Biochemist: A phenylalanine on one of the target's strands lies right against the binder's first helix. What are we looking at?

Structural biologist: A DUF4265 domain-containing protein from Curtobacterium and a 76-residue minibinder. All the structures and outcomes here are computed predictions, untested by experiment.

Biochemist: The target sequence is: MWAGRVDFVADALISEDPTSPLRFEQLLFRDLGDGTHQLCCIPFFTYGWSLGDGVRLEERDGVGLTPTAVVERSAFWVLRAFVESDDATAALLGLLQRNDALVETRGRLVAFAVDGAQGLAAVREELDALQRPGFLSYETGWL

The starting binder is: MSSEIADKAVKEILEAIKKADESDFSDDDERALFESELDGNTVYARRTDDAWHIYYWDEENGEFHLFLVIPDESVQ

Computed backbone of the complex, before any changes:
Amino acid sequence: MWAGRVDFVADALISEDPTSPLRFEQLLFRDLGDGTHQLCCIPFFTYGWSLGDGVRLEERDGVGLTPTAVVERSAFWVLRAFVESDDATAALLGLLQRNDALVETRGRLVAFAVDGAQGLAAVREELDALQRPGFLSYETGWL
Amino acid sequence: MSSEIADKAVKEILEAIKKADESDFSDDDERALFESELDGNTVYARRTDDAWHIYYWDEENGEFHLFLVIPDESVQ
């Protein structure tokens, strides 16, 4: 969890399909005082916003207030991985430590944020080398 | 269409619920389901009338936060 004040939560839409087991993920925000809200957690499922981004919330029929747009980008890039063995877990932990990543976990699901000021290419090359069926899968948090 | 990672995450939760004794869960509190081998963070479940509510503990703020709601798909 990115340290500090959480002012409220809002549901971010994952799927329009009402039968999906993944409809919404709850995201945590702090109020910036100017009508925008800072995302203060690492998203596991939604795309297009990163830890630390200033985000606009809008009313959505049937949902309530939901994030819709980034209005101020942070320097963080969000990635997610799923680890399928102890060796994959150890390899990912090494990568996270080498890059000083911020991490949130839910079992074998790992969401992490890296400071993108130095570029992301090396991190993605390391992840590409680890990615294979039965070992590790990853994705970025943007489309 | 969900991502491959999202599908695996949901499968992990549902398999853990299946292995647990479902009668140990209720709408009254959040009970531990499994933990991450990477950092020990624990996932909790609460059983409602029609869904599983999945939580994590936010140590910084001293409270549970909702991670996912998984509705029963076979019946209403």
């Amino acid at each position: 969890m990115w340290a500090g004040r959480v002012d409220f939560v809002a549901d971010a839409l994952i799927s329009e399909d009402p039968t999906s087991p993944l409809r919404f993920e709850q995201l945590l925000f702090r109020d910036l005082g100017d009508g925008t809200h800072q995302l203060c957690c690492i998203p596991f499922f939604t795309y297009g916003w990163s830890l630390g981004d200033g985000v606009r919330l809008e009313e959505r029929d049937g949902v309530g207030l939901t994030p819709t747009a980034v209005v101020e980008r942070s320097a963080f890039w969000v990635l997610r991985a799923f680890v399928e063995s102890d060796d994959a877990t150890a390899a990912l932990l090494g990568l996270l430590q080498r890059n000083d990543a911020l991490v949130e976990t839910r079992g074998r699901l790992v969401a992490f944020a890296v400071d993108g000021a130095q570029g992301l290419a090396a991190v993605r090359e390391e992840l590409d080398a680890l990615q294979r069926p039965g070992f590790l899968s990853y994705e970025t948090g943007w489309l | 269409m969900s991502s491959e990672i999202a599908d695996k995450a949901v499968k992990e939760i549902l398999e853990a619920i299946k292995k647990a004794d479902e009668s140990d869960f209720s709408d009254d509190d959040e009970r531990a389901l499994f933990e991450s081998e990477l950092d020990g963070n624990t996932v909790y479940a609460r059983r409602t009338d029609d869904a599983w509510h999945i939580y994590y503990w936010d140590e910084e703020n001293g409270e549970f936060h909702l991670f996912l709601v998984i509705p029963d798909e076979s019946v209403q």

Should Lys8Glu in the binder be avoided?

Structural biologist: Yes, predicted binding drops sharply. Lys8, on the first helix, packs on that phenylalanine, target Phe82, forms a salt bridge with Glu84 and hydrogen-bonds to Ser137. Glutamate keeps only the packing and probably repels Glu84.

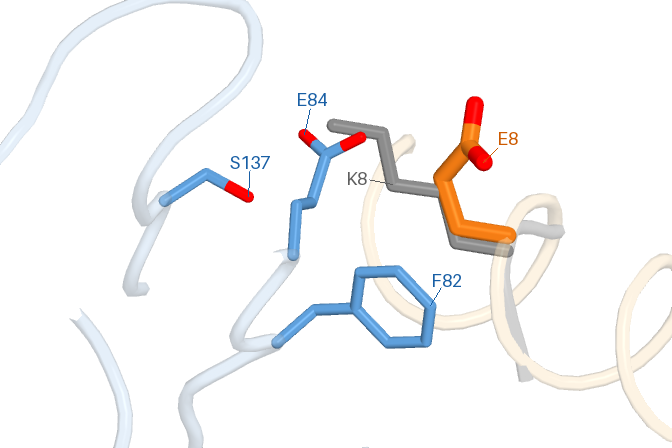
Lys8Glu beside target Phe82, Glu84 and Ser137, with the old side chain gray, the new one orange and target residues blue. Here and below, any dashes link polar atoms that lie close in one sampled model; only those that persist from model to model count as bonds in the text.

Biochemist: Do Glu35Ile, Leu66Ala and Glu73Arg together do anything to binding?

Structural biologist: Yes, they greatly weaken it in the prediction. Positions 35 and 73 have little target contact either way. On the fourth strand, Ala66 packs on target Gln26 but lacks leucine's backbone hydrogen bond to it. Binder Ser36 also loses target Gly107. No single mutation can be blamed.

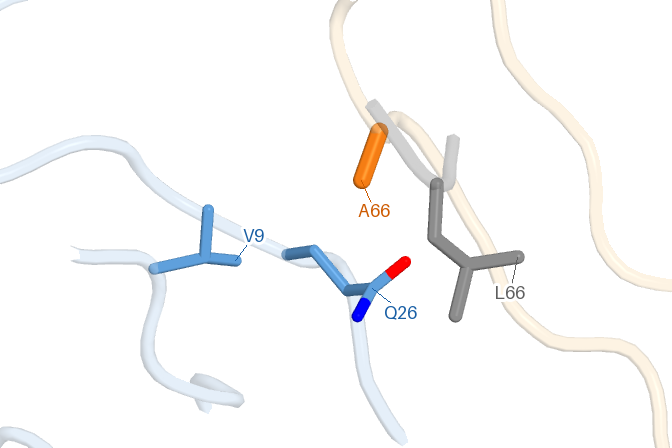
Leu66Ala with target Val9 and Gln26.

Biochemist: Tag the His65Arg candidate: better, worse or tie.

Structural biologist: Better, as modelled. Histidine on the fourth strand packs on target Leu28, and arginine adds Val6. Its longer reach plausibly outweighs the loss of binder Leu66's backbone bond to Gln26. This becomes the best design so far.

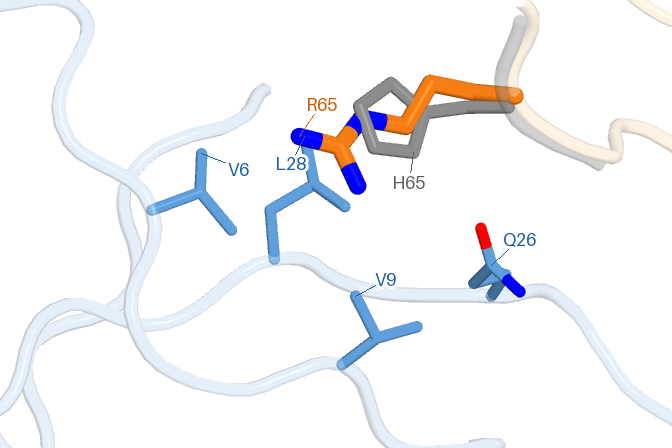
His65Arg with target Val6, Val9, Gln26 and Leu28.

Biochemist: I'm deciding whether to order Lys8Arg. Does it bind better or worse than the best design so far?

Structural biologist: Much worse, by prediction. Arginine keeps the salt bridge to target Glu84 but loses the Ser137 hydrogen bond, as glutamate does, and binder Glu12 loses its bond to the target's Arg108 backbone. Positive charge alone seems insufficient; lysine's slimmer tip may fit better.

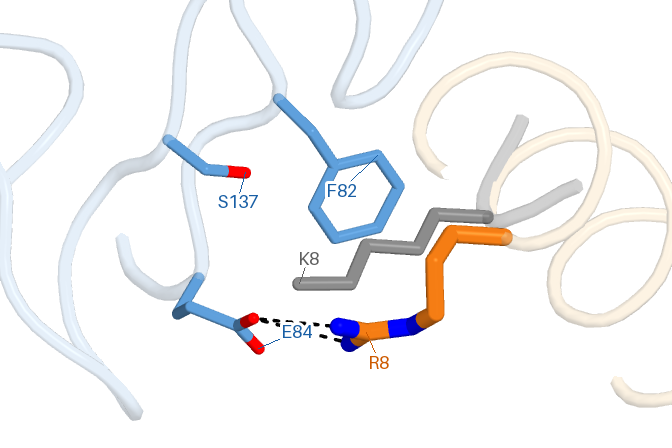
Lys8Arg with target Phe82, Glu84 and Ser137.

Biochemist: Should Leu66Pro be avoided?

Structural biologist: Yes, computed binding falls steeply. Leucine now only grazes target Gln26, whereas proline packs on Gln26 and Leu28 and makes a backbone hydrogen bond to Arg106. But the binder shifts, and its Lys8 loses target Ser137. Proline's rigid ring and missing amide hydrogen may distort the strand.

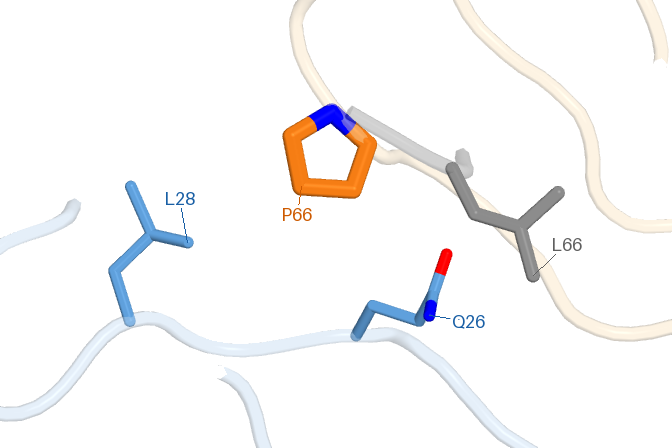
Leu66Pro with target Gln26 and Leu28.

Biochemist: Does combining Ala6Gly, Lys8Arg and Val69Ile affect binding?

Structural biologist: Yes, it is predicted to weaken greatly. In the helix, Gly6 gives up most of alanine's packing on target Phe45, and Arg8 again misses Ser137. Position 69 goes from grazing target Pro21 to a backbone bond with Phe24, and the binder shifts. Lys8Arg is costly alone, so the others are hard to judge.

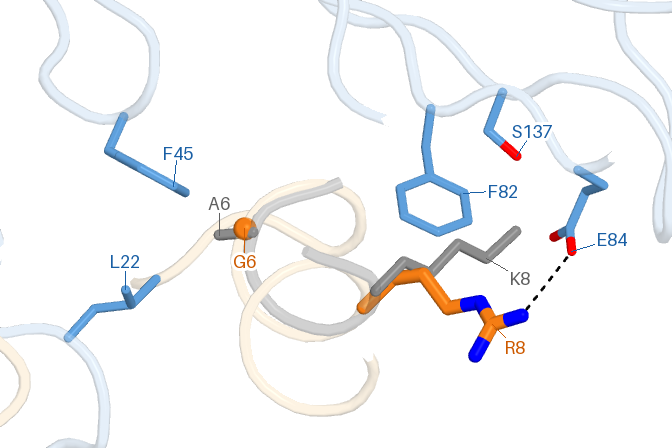
Lys8Arg and Ala6Gly with target Leu22, Phe45, Phe82, Glu84 and Ser137.

Biochemist: Better, worse or tie for Ile5Glu?

Structural biologist: Far worse, with no reliable binding arrangement predicted. Ile5, on the helix, nestles against target Arg80, Ala81, Phe82, Ser137, Tyr138 and Glu139. Burying a carboxylate there, near Glu139, is probably expensive.

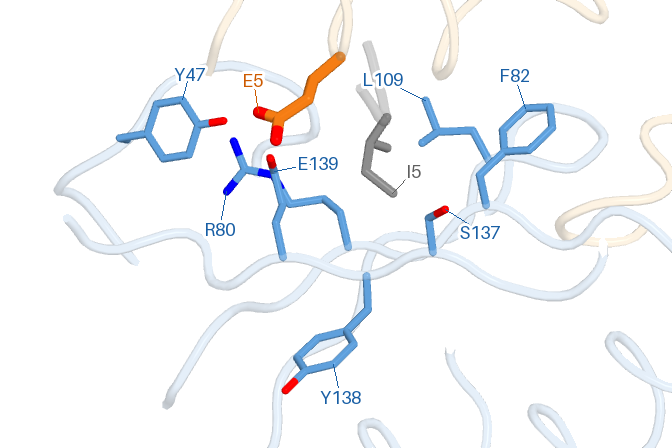
Ile5Glu, laid onto the earlier design's pose, with target Tyr47, Arg80, Phe82, Leu109, Ser137, Tyr138 and Glu139.

Biochemist: Is Phe67Leu worth ordering over the best design so far?

Structural biologist: No, expected binding is much worse. Phe67, on the fourth strand, packs on target Phe44, Phe45 and Arg106. Leucine no longer reaches Phe44, suggesting that this spot favors a large aromatic side chain.

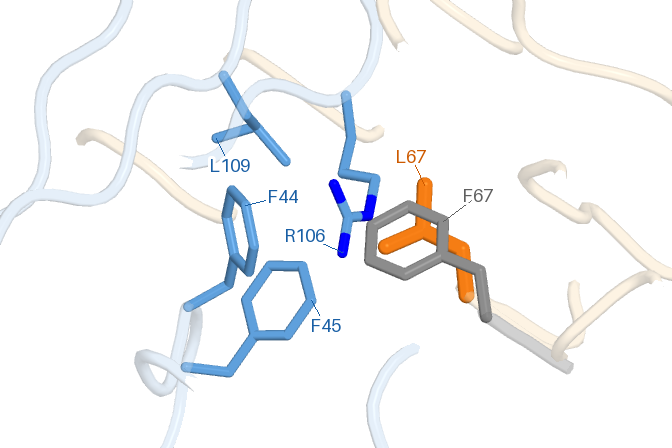
Phe67Leu with target Phe44, Phe45, Arg106 and Leu109.

Biochemist: Should I steer clear of Ala9Leu?

Structural biologist: Yes, predicted binding drops drastically, and the binder finds no convincing placement. Ala9 packs on target Leu109, and there is probably no room beneath the helix for leucine.

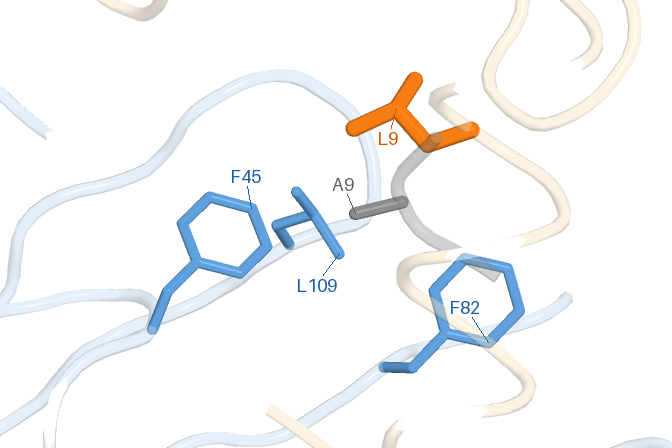
Ala9Leu with target Phe45, Phe82 and Leu109.

Biochemist: Does Asp39Gly do anything to binding at all?

Structural biologist: Yes, it weakens modelled binding greatly. Asp39, in a loop, packs on target Thr105 and hydrogen-bonds to it. Glycine hardly reaches Thr105, and binder Ser36 loses that contact too, so the aspartate may hold the loop in place.

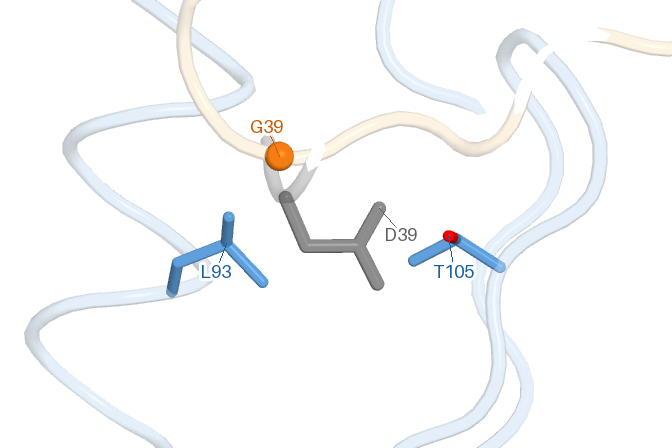
Asp39Gly with target Leu93 and Thr105.

Biochemist: How would you tag Glu35Gln, Phe67Trp and Leu68Val together?

Structural biologist: Better, in the prediction. Trp67 keeps the contacts with target Phe44, Phe45 and Arg106, adds Leu109, and pairs its backbone with Gln26. Val68 stays on target Leu22 and trades Phe45 for Glu25, while position 35 still just brushes Gly107. The larger ring may fill the site more fully, but no candidate isolates it. All three carry forward in the best design so far.

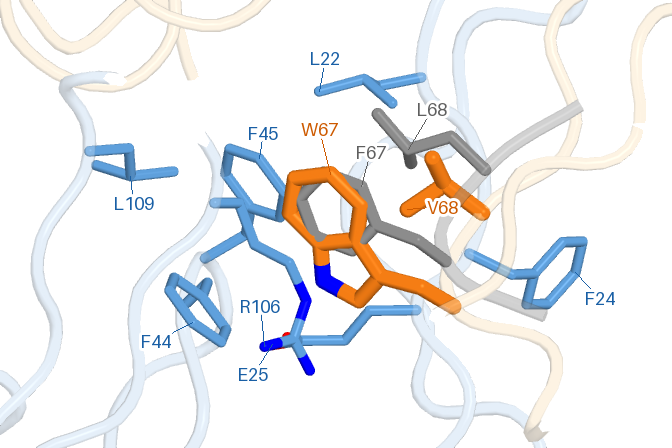
Phe67Trp and Leu68Val with target Leu22, Phe24, Glu25, Phe44, Phe45, Arg106 and Leu109.

Biochemist: If I order Glu4Gln, should I expect better or worse binding?

Structural biologist: Neither; predicted binding is about the same. Both side chains hydrogen-bond from the helix to target Ser137, so the charge seems dispensable. Glu4 stays.

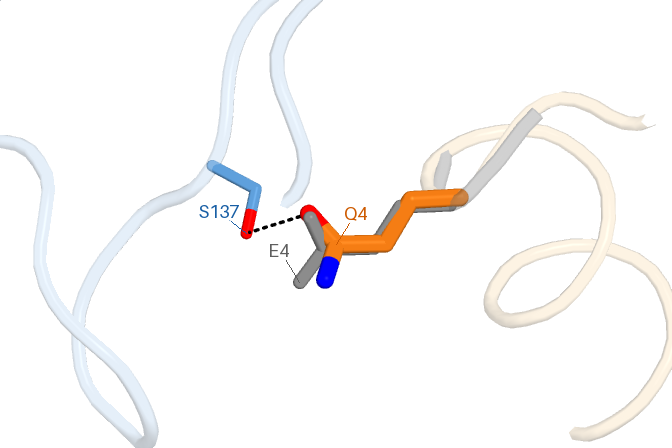
Glu4Gln with target Ser137.

Biochemist: Is Ile70Tyr one to avoid?

Structural biologist: Yes, computed binding drops a long way. Ile70, on the fourth strand, packs on target Leu22, whereas tyrosine lies on Pro21 and Arg23. Binder Ser36 also loses its bond to target Gly107. The bulky ring may unsettle the wider fit.

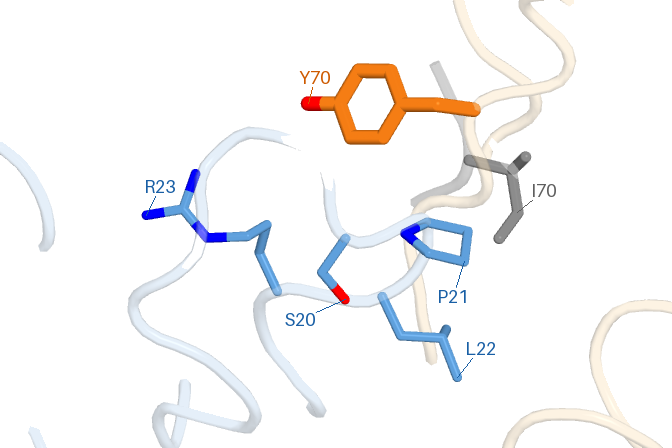
Ile70Tyr with target Ser20, Pro21, Leu22 and Arg23.

Biochemist: Do Met1Trp, Asp39Thr and Leu66Tyr together change binding?

Structural biologist: Yes, they are expected to weaken it severely. The binder's terminal methionine just brushes target Ser15, while tryptophan packs on Ile14, Ser20 and Pro21. However, Tyr66 loosens the contact with target Gln26, and Thr39 loses the Thr105 hydrogen bond. That echoes Asp39Gly, though the effects can't be separated.

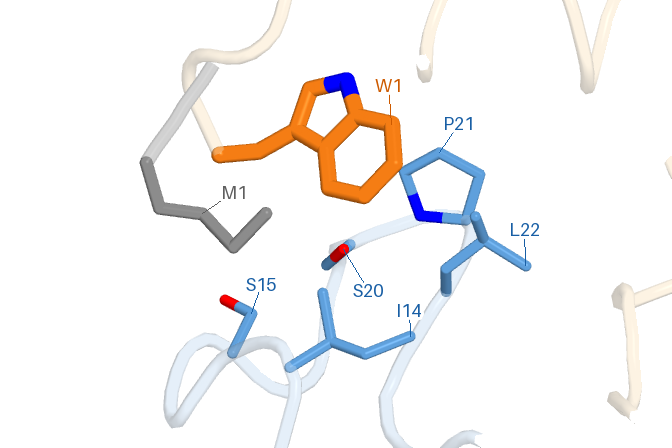
Binder Met1Trp with target Ile14, Ser15, Ser20, Pro21 and Leu22.

Biochemist: Give Glu60Arg with Ile70Val and Pro71Gly a tag: better, worse or tie.

Structural biologist: Far worse, as modelled. Loop residue Glu60 hydrogen-bonds to the target's Gly4 backbone; arginine packs on Ala3 instead, and binder Asn61 loses Gly4 too. Val70 moves from target Leu22 to Pro21, and Gly71 gains a backbone bond to Pro21. The losses may outweigh the gains, but the responsible mutation is unclear.

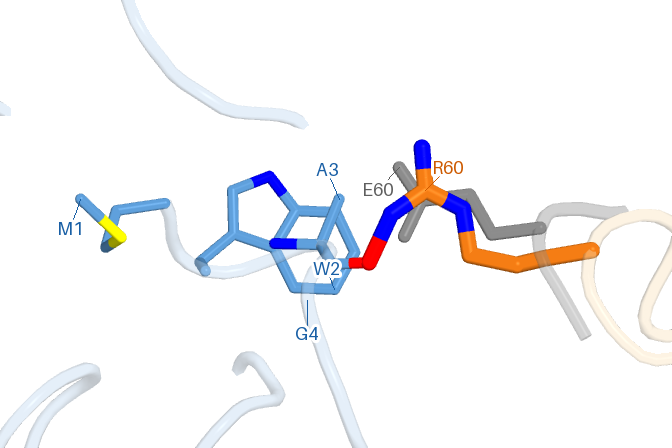
Glu60Arg with target Met1, Trp2, Ala3 and Gly4.

Biochemist: Would Glu12Arg be a better or worse order than the best design so far?

Structural biologist: Worse; predicted binding plunges. Glu12, on the helix, packs on target Phe82, Gly107 and Arg108, with a salt bridge to Arg108 and a hydrogen bond to its backbone. Arginine retains only Phe82 and likely repels Arg108.

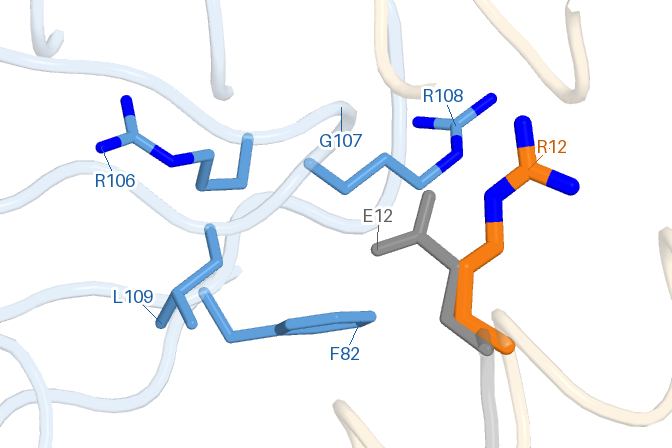
Glu12Arg with target Phe82, Arg106, Gly107, Arg108 and Leu109.

Biochemist: Should the combination of Met1Asn, Lys8Arg and Leu66Pro be avoided?

Structural biologist: Yes, modelled binding falls sharply. Asn1 has no lasting target contact, and Pro66 adds target Val9 to Gln26. Arg8 again lacks the Ser137 bond, and binder Glu12 loses its bond to the Arg108 backbone. Lys8Arg and Leu66Pro each fare badly alone, so either could contribute.

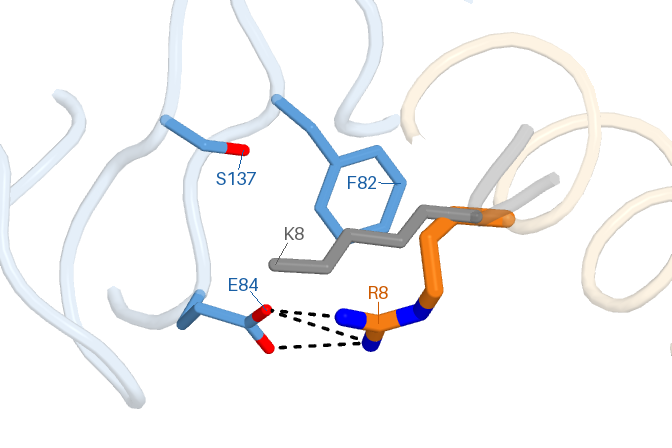
Lys8Arg with target Phe82, Glu84 and Ser137.

Biochemist: Which design is best overall?

Structural biologist: The one carrying Glu35Gln, His65Arg, Phe67Trp and Leu68Val. It is predicted to bind far better than the start, with a confidently modelled interface.

Its sequence is: MSSEIADKAVKEILEAIKKADESDFSDDDERALFQSELDGNTVYARRTDDAWHIYYWDEENGEFRLWVVIPDESVQ

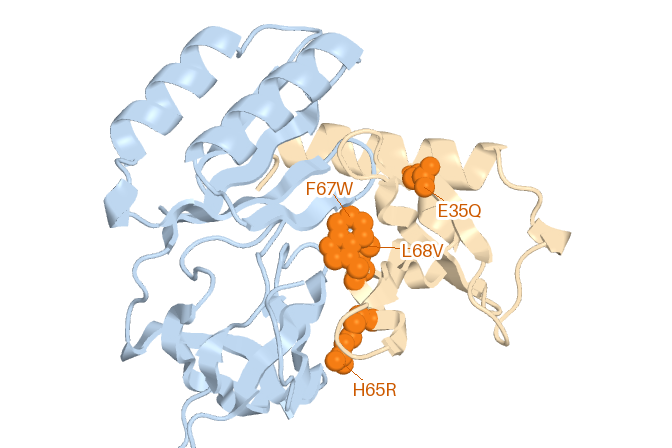
The final complex, with the target pale blue, the binder pale orange and side chains that differ from the start as orange spheres.

Biochemist: So what does this target want from a binder?

Structural biologist: On the helix, the predictions favor hydrophobic Ile5 against target Phe82 and Tyr138, small Ala9 against Leu109, Lys8 for Glu84 and Ser137, and acidic Glu12 for Arg108. Position 4 accepts glutamate or glutamine. In the loop, they favor Asp39 bonding to target Thr105. On the fourth strand, they favor long Arg65 reaching target Val6, Ile70 on Leu22, and a large aromatic at 67 against Phe44 and Phe45, with tryptophan seen only alongside Gln35 and Val68.

They disfavor charge reversal at binder positions 8 and 12, even arginine at 8, an acid at 5, bulk at 9 or 70, glycine at 39, proline at 66 and leucine at 67.